The starting design is a nanobody modelled against a LysR family transcriptional regulator from the Asgard group, possibly just one domain of it.

Target sequence: MSSSDEVLAKVAPEWKLWLEYDGEYVFGPGAYAILKSIDEEGTITAGAAALDMSYRYAWGIVKDIEKKLGVRILETYRGGNVGGGGAKITPEGRKLMNLFAAAKNKLESATADFRNES

Starting nanobody: QVQLVESGGGLVQPGGSLRLSCAASGFTLIKSAVGWFRQDPGKEREFVAALSAYGITSAYADSVKGRFTISRDNAKNTLYLQMNNPKPEDTAVYYCARSNSENLGLRPALYAYWGQGTQVTVSS

A model of the two together, with the target as the first chain:
């Protein structure tokens, strides 16, 4: 096989997915990961740590989304436990996660022939 | 800098189970698409399983669906392949790989970084 055939075998379409509200970026892969990790771990601290993120960074992502949308996507509970209080994804947060995952699945399916063709 | 080290290979009986591990260093595993591939002597590397960045999507080769499970432990920065009900045709060197993309990749050519491999032998 020629060396050009080997190079072209590495060429593949790429894409990015994000959600917008009124033309503004509001939700992307990082936001999905943060919410999923919090959902799995039960606290913002543990969820952020699982992603190698600071609490402040993860919290900031969530608050920015809430500010742009005017809705809560995460509920927090105060407590005396280690690692801070508990956190729970709101129905609105869940809807955003579901929309994002569904759209990503469709894009994966649509591009599979081009990215996965040998 | 970027390093992937597979372990957990060995001899397994058909119908048994084995879990492969891939310890990653020099990058955060969850932020890239990652996968498992395998290679028979004299053949090309073959796709087994993959996760997109953040685990949003996953994919499996038809030959392993329902038997193998890809997973990740973010705290340990480690990728796993749980091999249940292995068959003799699953005998191969298994490789962990990292893509520079966040999107699923099923072709070896889309992966920039590879481990050294771990041998899995399923007795016939």
């Amino acid at each position: 096989m020629s060396s050009s055939d080997e190079v072209l075998a590495k060429v593949a379409p790429e894409w990015k997915l994000w959600l917008e509200y009124d033309g503004e970026y509001v939700f992307g892969p990082g936001a999905y990961a943060i919410l999923k990790s919090i959902d799995e771990e039960g606290t913002i601290t543990a969820g952020a740590a699982a992603l190698d993120m600071s609490y402040r960074y993860a919290w900031g992502i969530v608050k920015d989304i809430e500010k742009k949308l005017g809705v809560r996507i995460l509920e927090t509970y105060r407590g005396g436990n280690v690692g801070g209080g508990g956190a729970k994804i709101t129905p609105e947060g869940r809807k955003l996660m579901n929309l994002f995952a569904a759209a990503k699945n469709k894009l994966e399916s649509a591009t599979a022939d081009f990215r996965n063709e040998s | 800098q970027v390093q992937l080290v597979e372990s957990g290979g060995g001899l397994v009986q058909p119908g048994g189970s084995l879990r492969l591990s891939c310890a990653a260093s020099g990058f955060t595993l969850i932020k890239s698409a990652v996968g498992w591939f395998r290679q028979d002597p004299g053949k090309e590397r073959e796709f087994v399983a993959a996760l997109s960045a953040y685990g949003i999507t996953s994919a499996y080769a038809d030959s392993v669906k329902g038997r193998f499970t890809i997973s990740r432990d973010n705290a340990k920065n480690t990728l796993y392949l749980q091999m249940n009900n292995p068959k003799p045709e699953d005998t191969a060197v298994y490789y962990c790989a990292r893509s520079n993309s966040e999107n699923l990749g099923l072709r070896p050519a889309l992966y920039a970084y590879w481990g050294q491999g771990t041998q899995v032998t399923v007795s016939s």

Numbering is sequential along each chain, not by an antibody scheme. The nanobody's CDR2 rests on target helices around P29, A33 and F100 to E108, while CDR3 reaches the loops around E14 and R115. All structures and binding effects here come from computation, not experiment. Each round edits the reference, the best design so far.

## Round 1: E102R

Q: Binder E102, in CDR3, only grazes target P29 and K104. Could E102R weaken the interaction?

A: Yes, it likely weakens it greatly, and the edit is dropped. No reliable pose emerges. A positive charge near target K104 may be unwelcome.

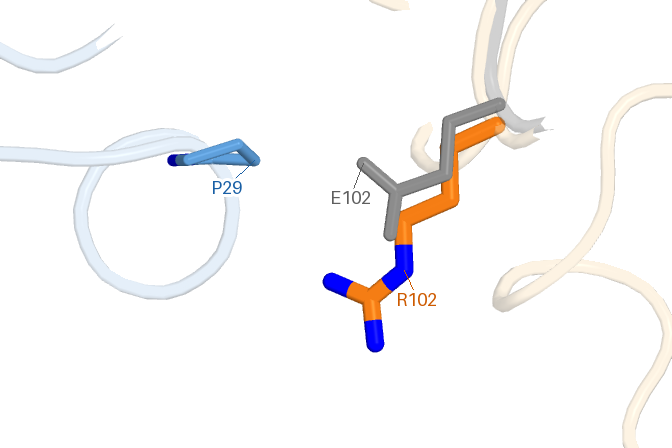
E102R near target P29, with the old side chain gray, the new one orange and target residues blue. Each close-up shows one of several predicted models, with close polar atoms joined by dashes; the text goes by what most predictions agree on, which may be fewer bonds.

## Round 2: L104I

Q: Binder L104, in CDR3, lies against target E108, and its backbone hydrogen-bonds to target R115. Is binding diminished in the L104I variant?

A: No, it is predicted to be enhanced, and L104I joins the reference. Isoleucine still rests on E108 and now makes its backbone hydrogen bond there. Earlier branching in the side chain may seat the loop better, although binder T57 and A109 lose packing against target E108 and K10, respectively.

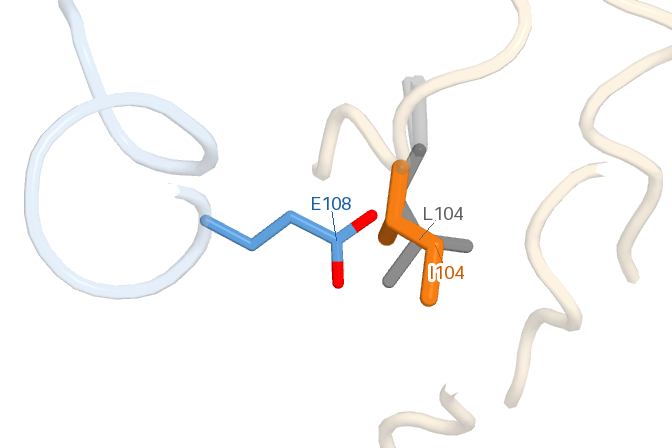
L104I beside target E108.

## Round 3: G55D

Q: Binder G55, in CDR2, hydrogen-bonds through its backbone to target K36. Is the G55D variant likely to gain or lose affinity?

A: It is likely to gain, and G55D is carried forward. Aspartate only brushes K36 in this model, so direct contacts explain little, but attraction between the opposite charges may help.

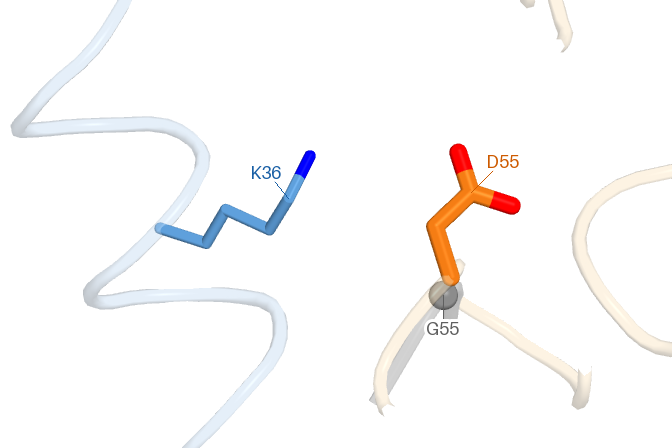
G55D beside target K36.

## Round 4: G105K

Q: Binder G105, in CDR3, has only faint contact with target A112. Does G105K weaken binding?

A: No, it is predicted to strengthen it, so the reference takes G105K. Lysine forms a salt bridge with target E14 and a hydrogen bond to the target P13 backbone, while binder L110 gains contact with target K10. A long, positive side chain probably reaches partners that glycine cannot.

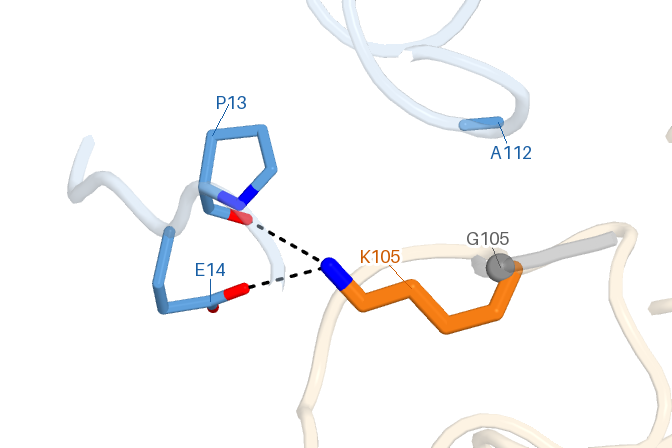
G105K with target P13, E14 and A112.

## Round 5: K105R

Q: Binder K105 now engages target E14 and the P13 backbone. Could K105R weaken the interaction?

A: Unlikely; it should stay similar, and lysine remains. Arginine makes the same salt bridge and hydrogen bond, suggesting that charge and reach matter more than the shape of the tip.

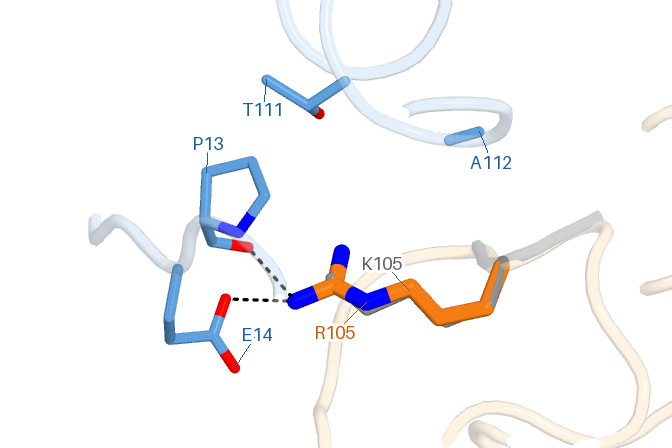
K105R with target P13, E14, T111 and A112.

## Round 6: R107N

Q: Binder R107, in CDR3, hydrogen-bonds to the target A9 backbone and lies against target R115, a like charge. Is binding diminished in the R107N variant?

A: No, it is predicted to be undiminished, and the reference stands. Asparagine stays against R115 and hydrogen-bonds to it and to the target F114 backbone. These bonds and relief from repulsion may offset the lost link to A9.

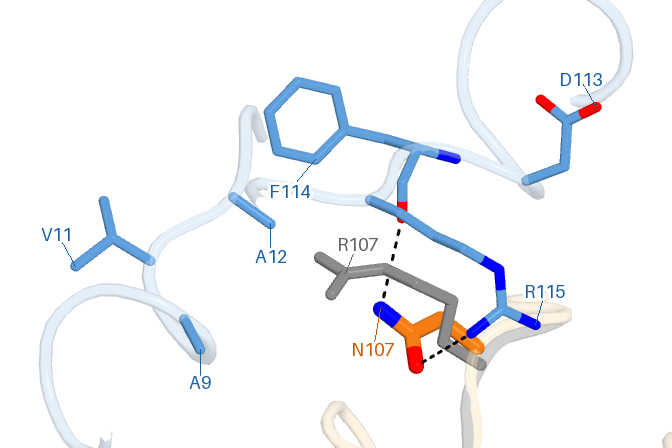
R107N among target A9, V11, A12 and D113 to R115.

## Round 7: N103R

Q: Binder N103, in CDR3, rests on target W15 and hydrogen-bonds to its backbone and to target E14 and K104. Is the N103R variant likely to gain or lose affinity?

A: It is likely to lose a great deal, so asparagine stays. The variant cannot be placed with confidence. A compact amide both donates and accepts hydrogen bonds, an arrangement that arginine probably cannot reproduce here.

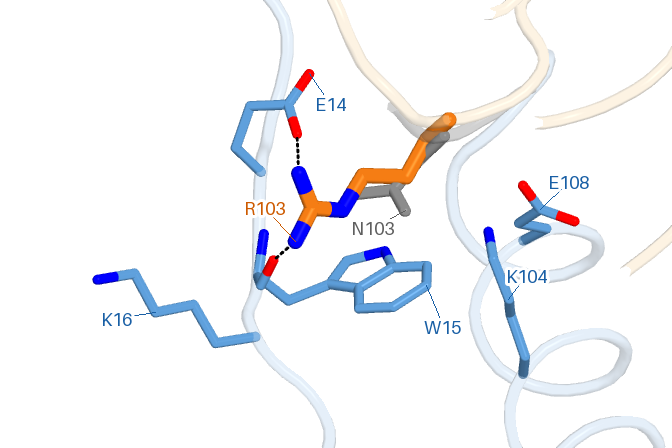
N103R near target E14, W15, K16, K104 and E108.

## Round 8: L106S

Q: Binder L106, in CDR3, touches target A112 and D113 and shares a backbone-to-backbone hydrogen bond with A112. Does L106S weaken binding?

A: No, predicted binding looks unaffected, and the reference is unchanged. Serine keeps that bond and adds one from its side chain to the A112 backbone. Binder R107 gains contact with D113, while binder D55 loses the salt bridge it makes to target K36 in the reference. Leucine's bulk seems dispensable.

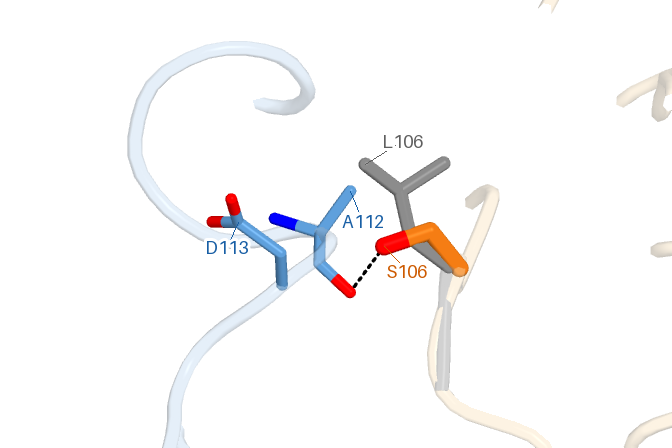
L106S beside target A112 and D113.

## Round 9: T57S

Q: Binder T57, in CDR2, nestles against target A101, K104 and N105 and hydrogen-bonds to target E108. Could T57S weaken the interaction?

A: Yes, it likely weakens it sharply, and threonine is retained. Serine keeps the hydrogen bond but loses the packing, and the salt bridge from binder D55 to target K36 disappears. Threonine's methyl group probably helps seat CDR2 on the helix.

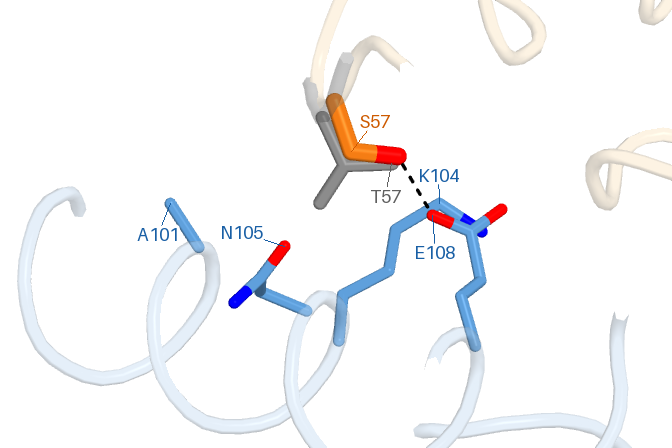
T57S with target A101, K104, N105 and E108.

## Round 10: S52Y

Q: Binder S52, in CDR2, just skims target K104 and E108. Is binding diminished in the S52Y variant?

A: Yes, it is predicted to be greatly diminished, and the edit is discarded. The model finds no dependable arrangement. Light contact need not mean spare room, and the ring may crowd the interface.

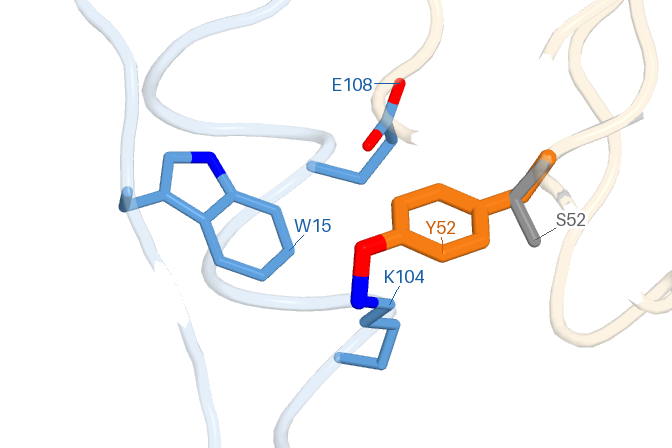
S52Y near target W15, K104 and E108.

## Round 11: I56W

Q: Binder I56, in CDR2, fits among target P29, Y32, F100, A101 and K104. Is the I56W variant likely to gain or lose affinity?

A: It is likely to lose heavily, so isoleucine stays. The pose becomes uncertain. This largely hydrophobic pocket probably cannot accommodate tryptophan's broad, rigid rings.

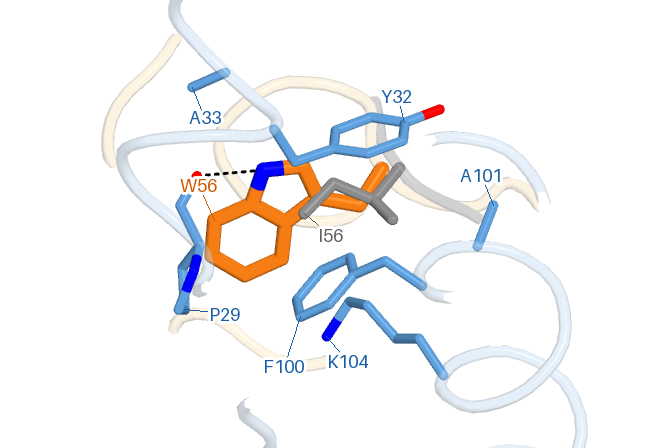
I56W among target P29, Y32, A33, F100, A101 and K104.

## Round 12: T57W

Q: Binder T57 combines packing on the target helix with a hydrogen bond to target E108. Does T57W weaken binding?

A: Yes, severely in the prediction, and it is not kept. Tryptophan touches target N105 and E108 but gives up the hydrogen bond and the packing against A101 and K104. Binder I30 and I104 gain contacts with target L51 and A112, respectively, without making up the loss. With serine also faring poorly, the site seems to need threonine's particular fit.

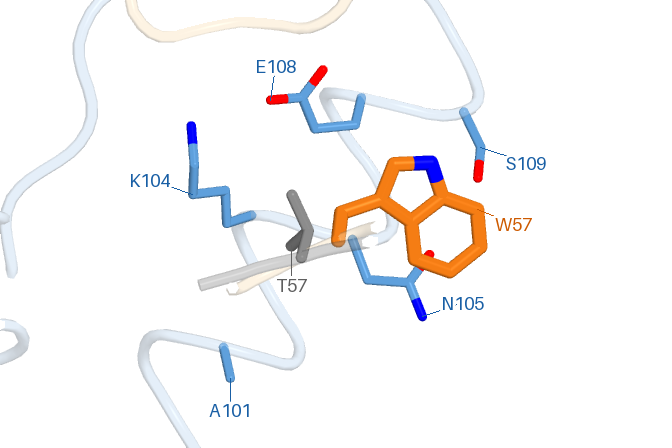
T57W with target A101, K104, N105, E108 and S109.

## Round 13: N103G

Q: Binder N103 links target E14, W15 and K104. Could N103G weaken the interaction?

A: Yes, it likely weakens it drastically, and the reference holds. No trustworthy complex is obtained. Glycine removes the amide and may loosen the loop. Together with N103R, this suggests that asparagine's hydrogen-bond geometry is what counts.

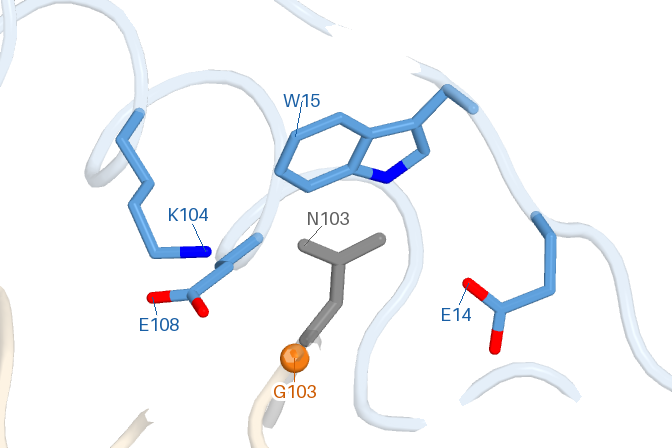
N103G near target E14, W15, K104 and E108.

## Round 14: Y54S

Q: Binder Y54, in CDR2, leans on target A33. Is binding diminished in the Y54S variant?

A: Yes, it is predicted to be diminished, so tyrosine stays. Serine makes only glancing contact with target Y32, A33 and K36, probably leaving bare the surface that the ring covers.

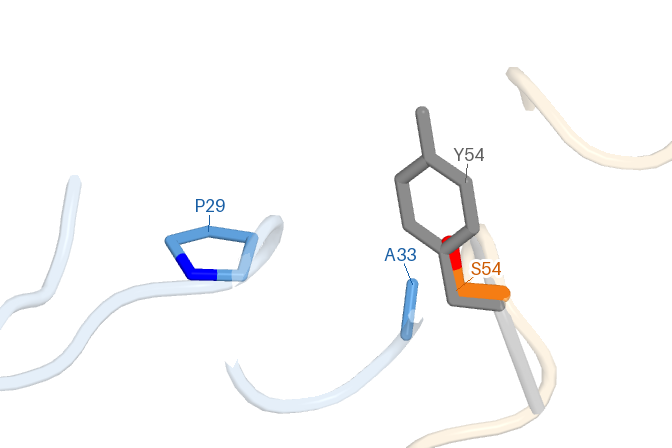
Y54S near target P29 and A33.

## Round 15: Y54W

Q: Binder Y54 covers target A33 with its ring. Is the Y54W variant likely to gain or lose affinity?

A: Likely neither; affinity probably holds, and the reference is kept. Tryptophan rests on A33 and also reaches target L51. Either aromatic side chain seems to supply enough cover.

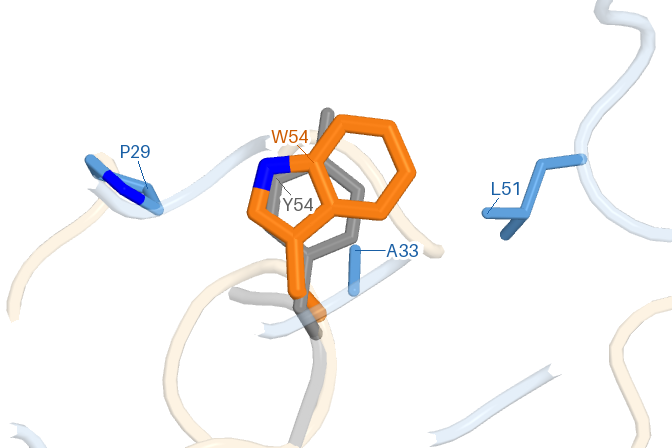
Y54W with target P29, A33 and L51.

## What the target wants

The best design is G55D+L104I+G105K, with a confidently modelled interface and predicted binding far better than at the start.

Final nanobody: QVQLVESGGGLVQPGGSLRLSCAASGFTLIKSAVGWFRQDPGKEREFVAALSAYDITSAYADSVKGRFTISRDNAKNTLYLQMNNPKPEDTAVYYCARSNSENIKLRPALYAYWGQGTQVTVSS

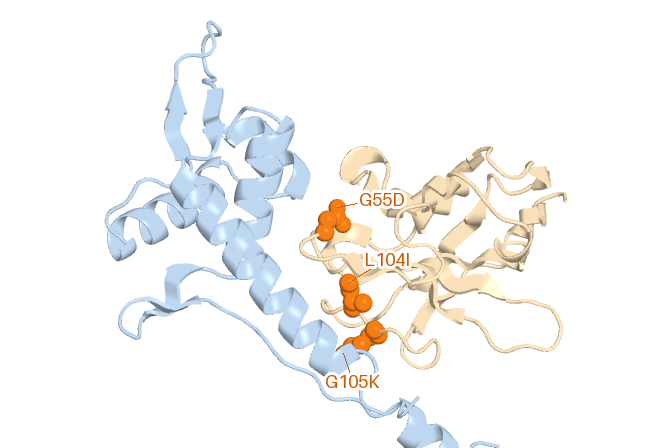
The final complex, with the target pale blue, the binder pale orange and side chains that differ from the start as orange spheres.

In CDR2, the predictions favor an aromatic residue at 54 over target A33, aspartate at 55 near target K36, isoleucine at 56 in the hydrophobic pocket, and threonine at 57 against the helix bearing target E108.

In CDR3, they favor asparagine at 103 linking target E14, W15 and K104, isoleucine at 104 against target E108, and lysine or arginine at 105 facing target E14. Binder positions 106 and 107 tolerate the smaller polar residues tried.

The predictions argue against large rings at binder 52, 56 or 57, arginine at 102 or 103, and trimming the side chains at 54, 57 or 103. They favor keeping the close-fitting core intact and pairing charges around it.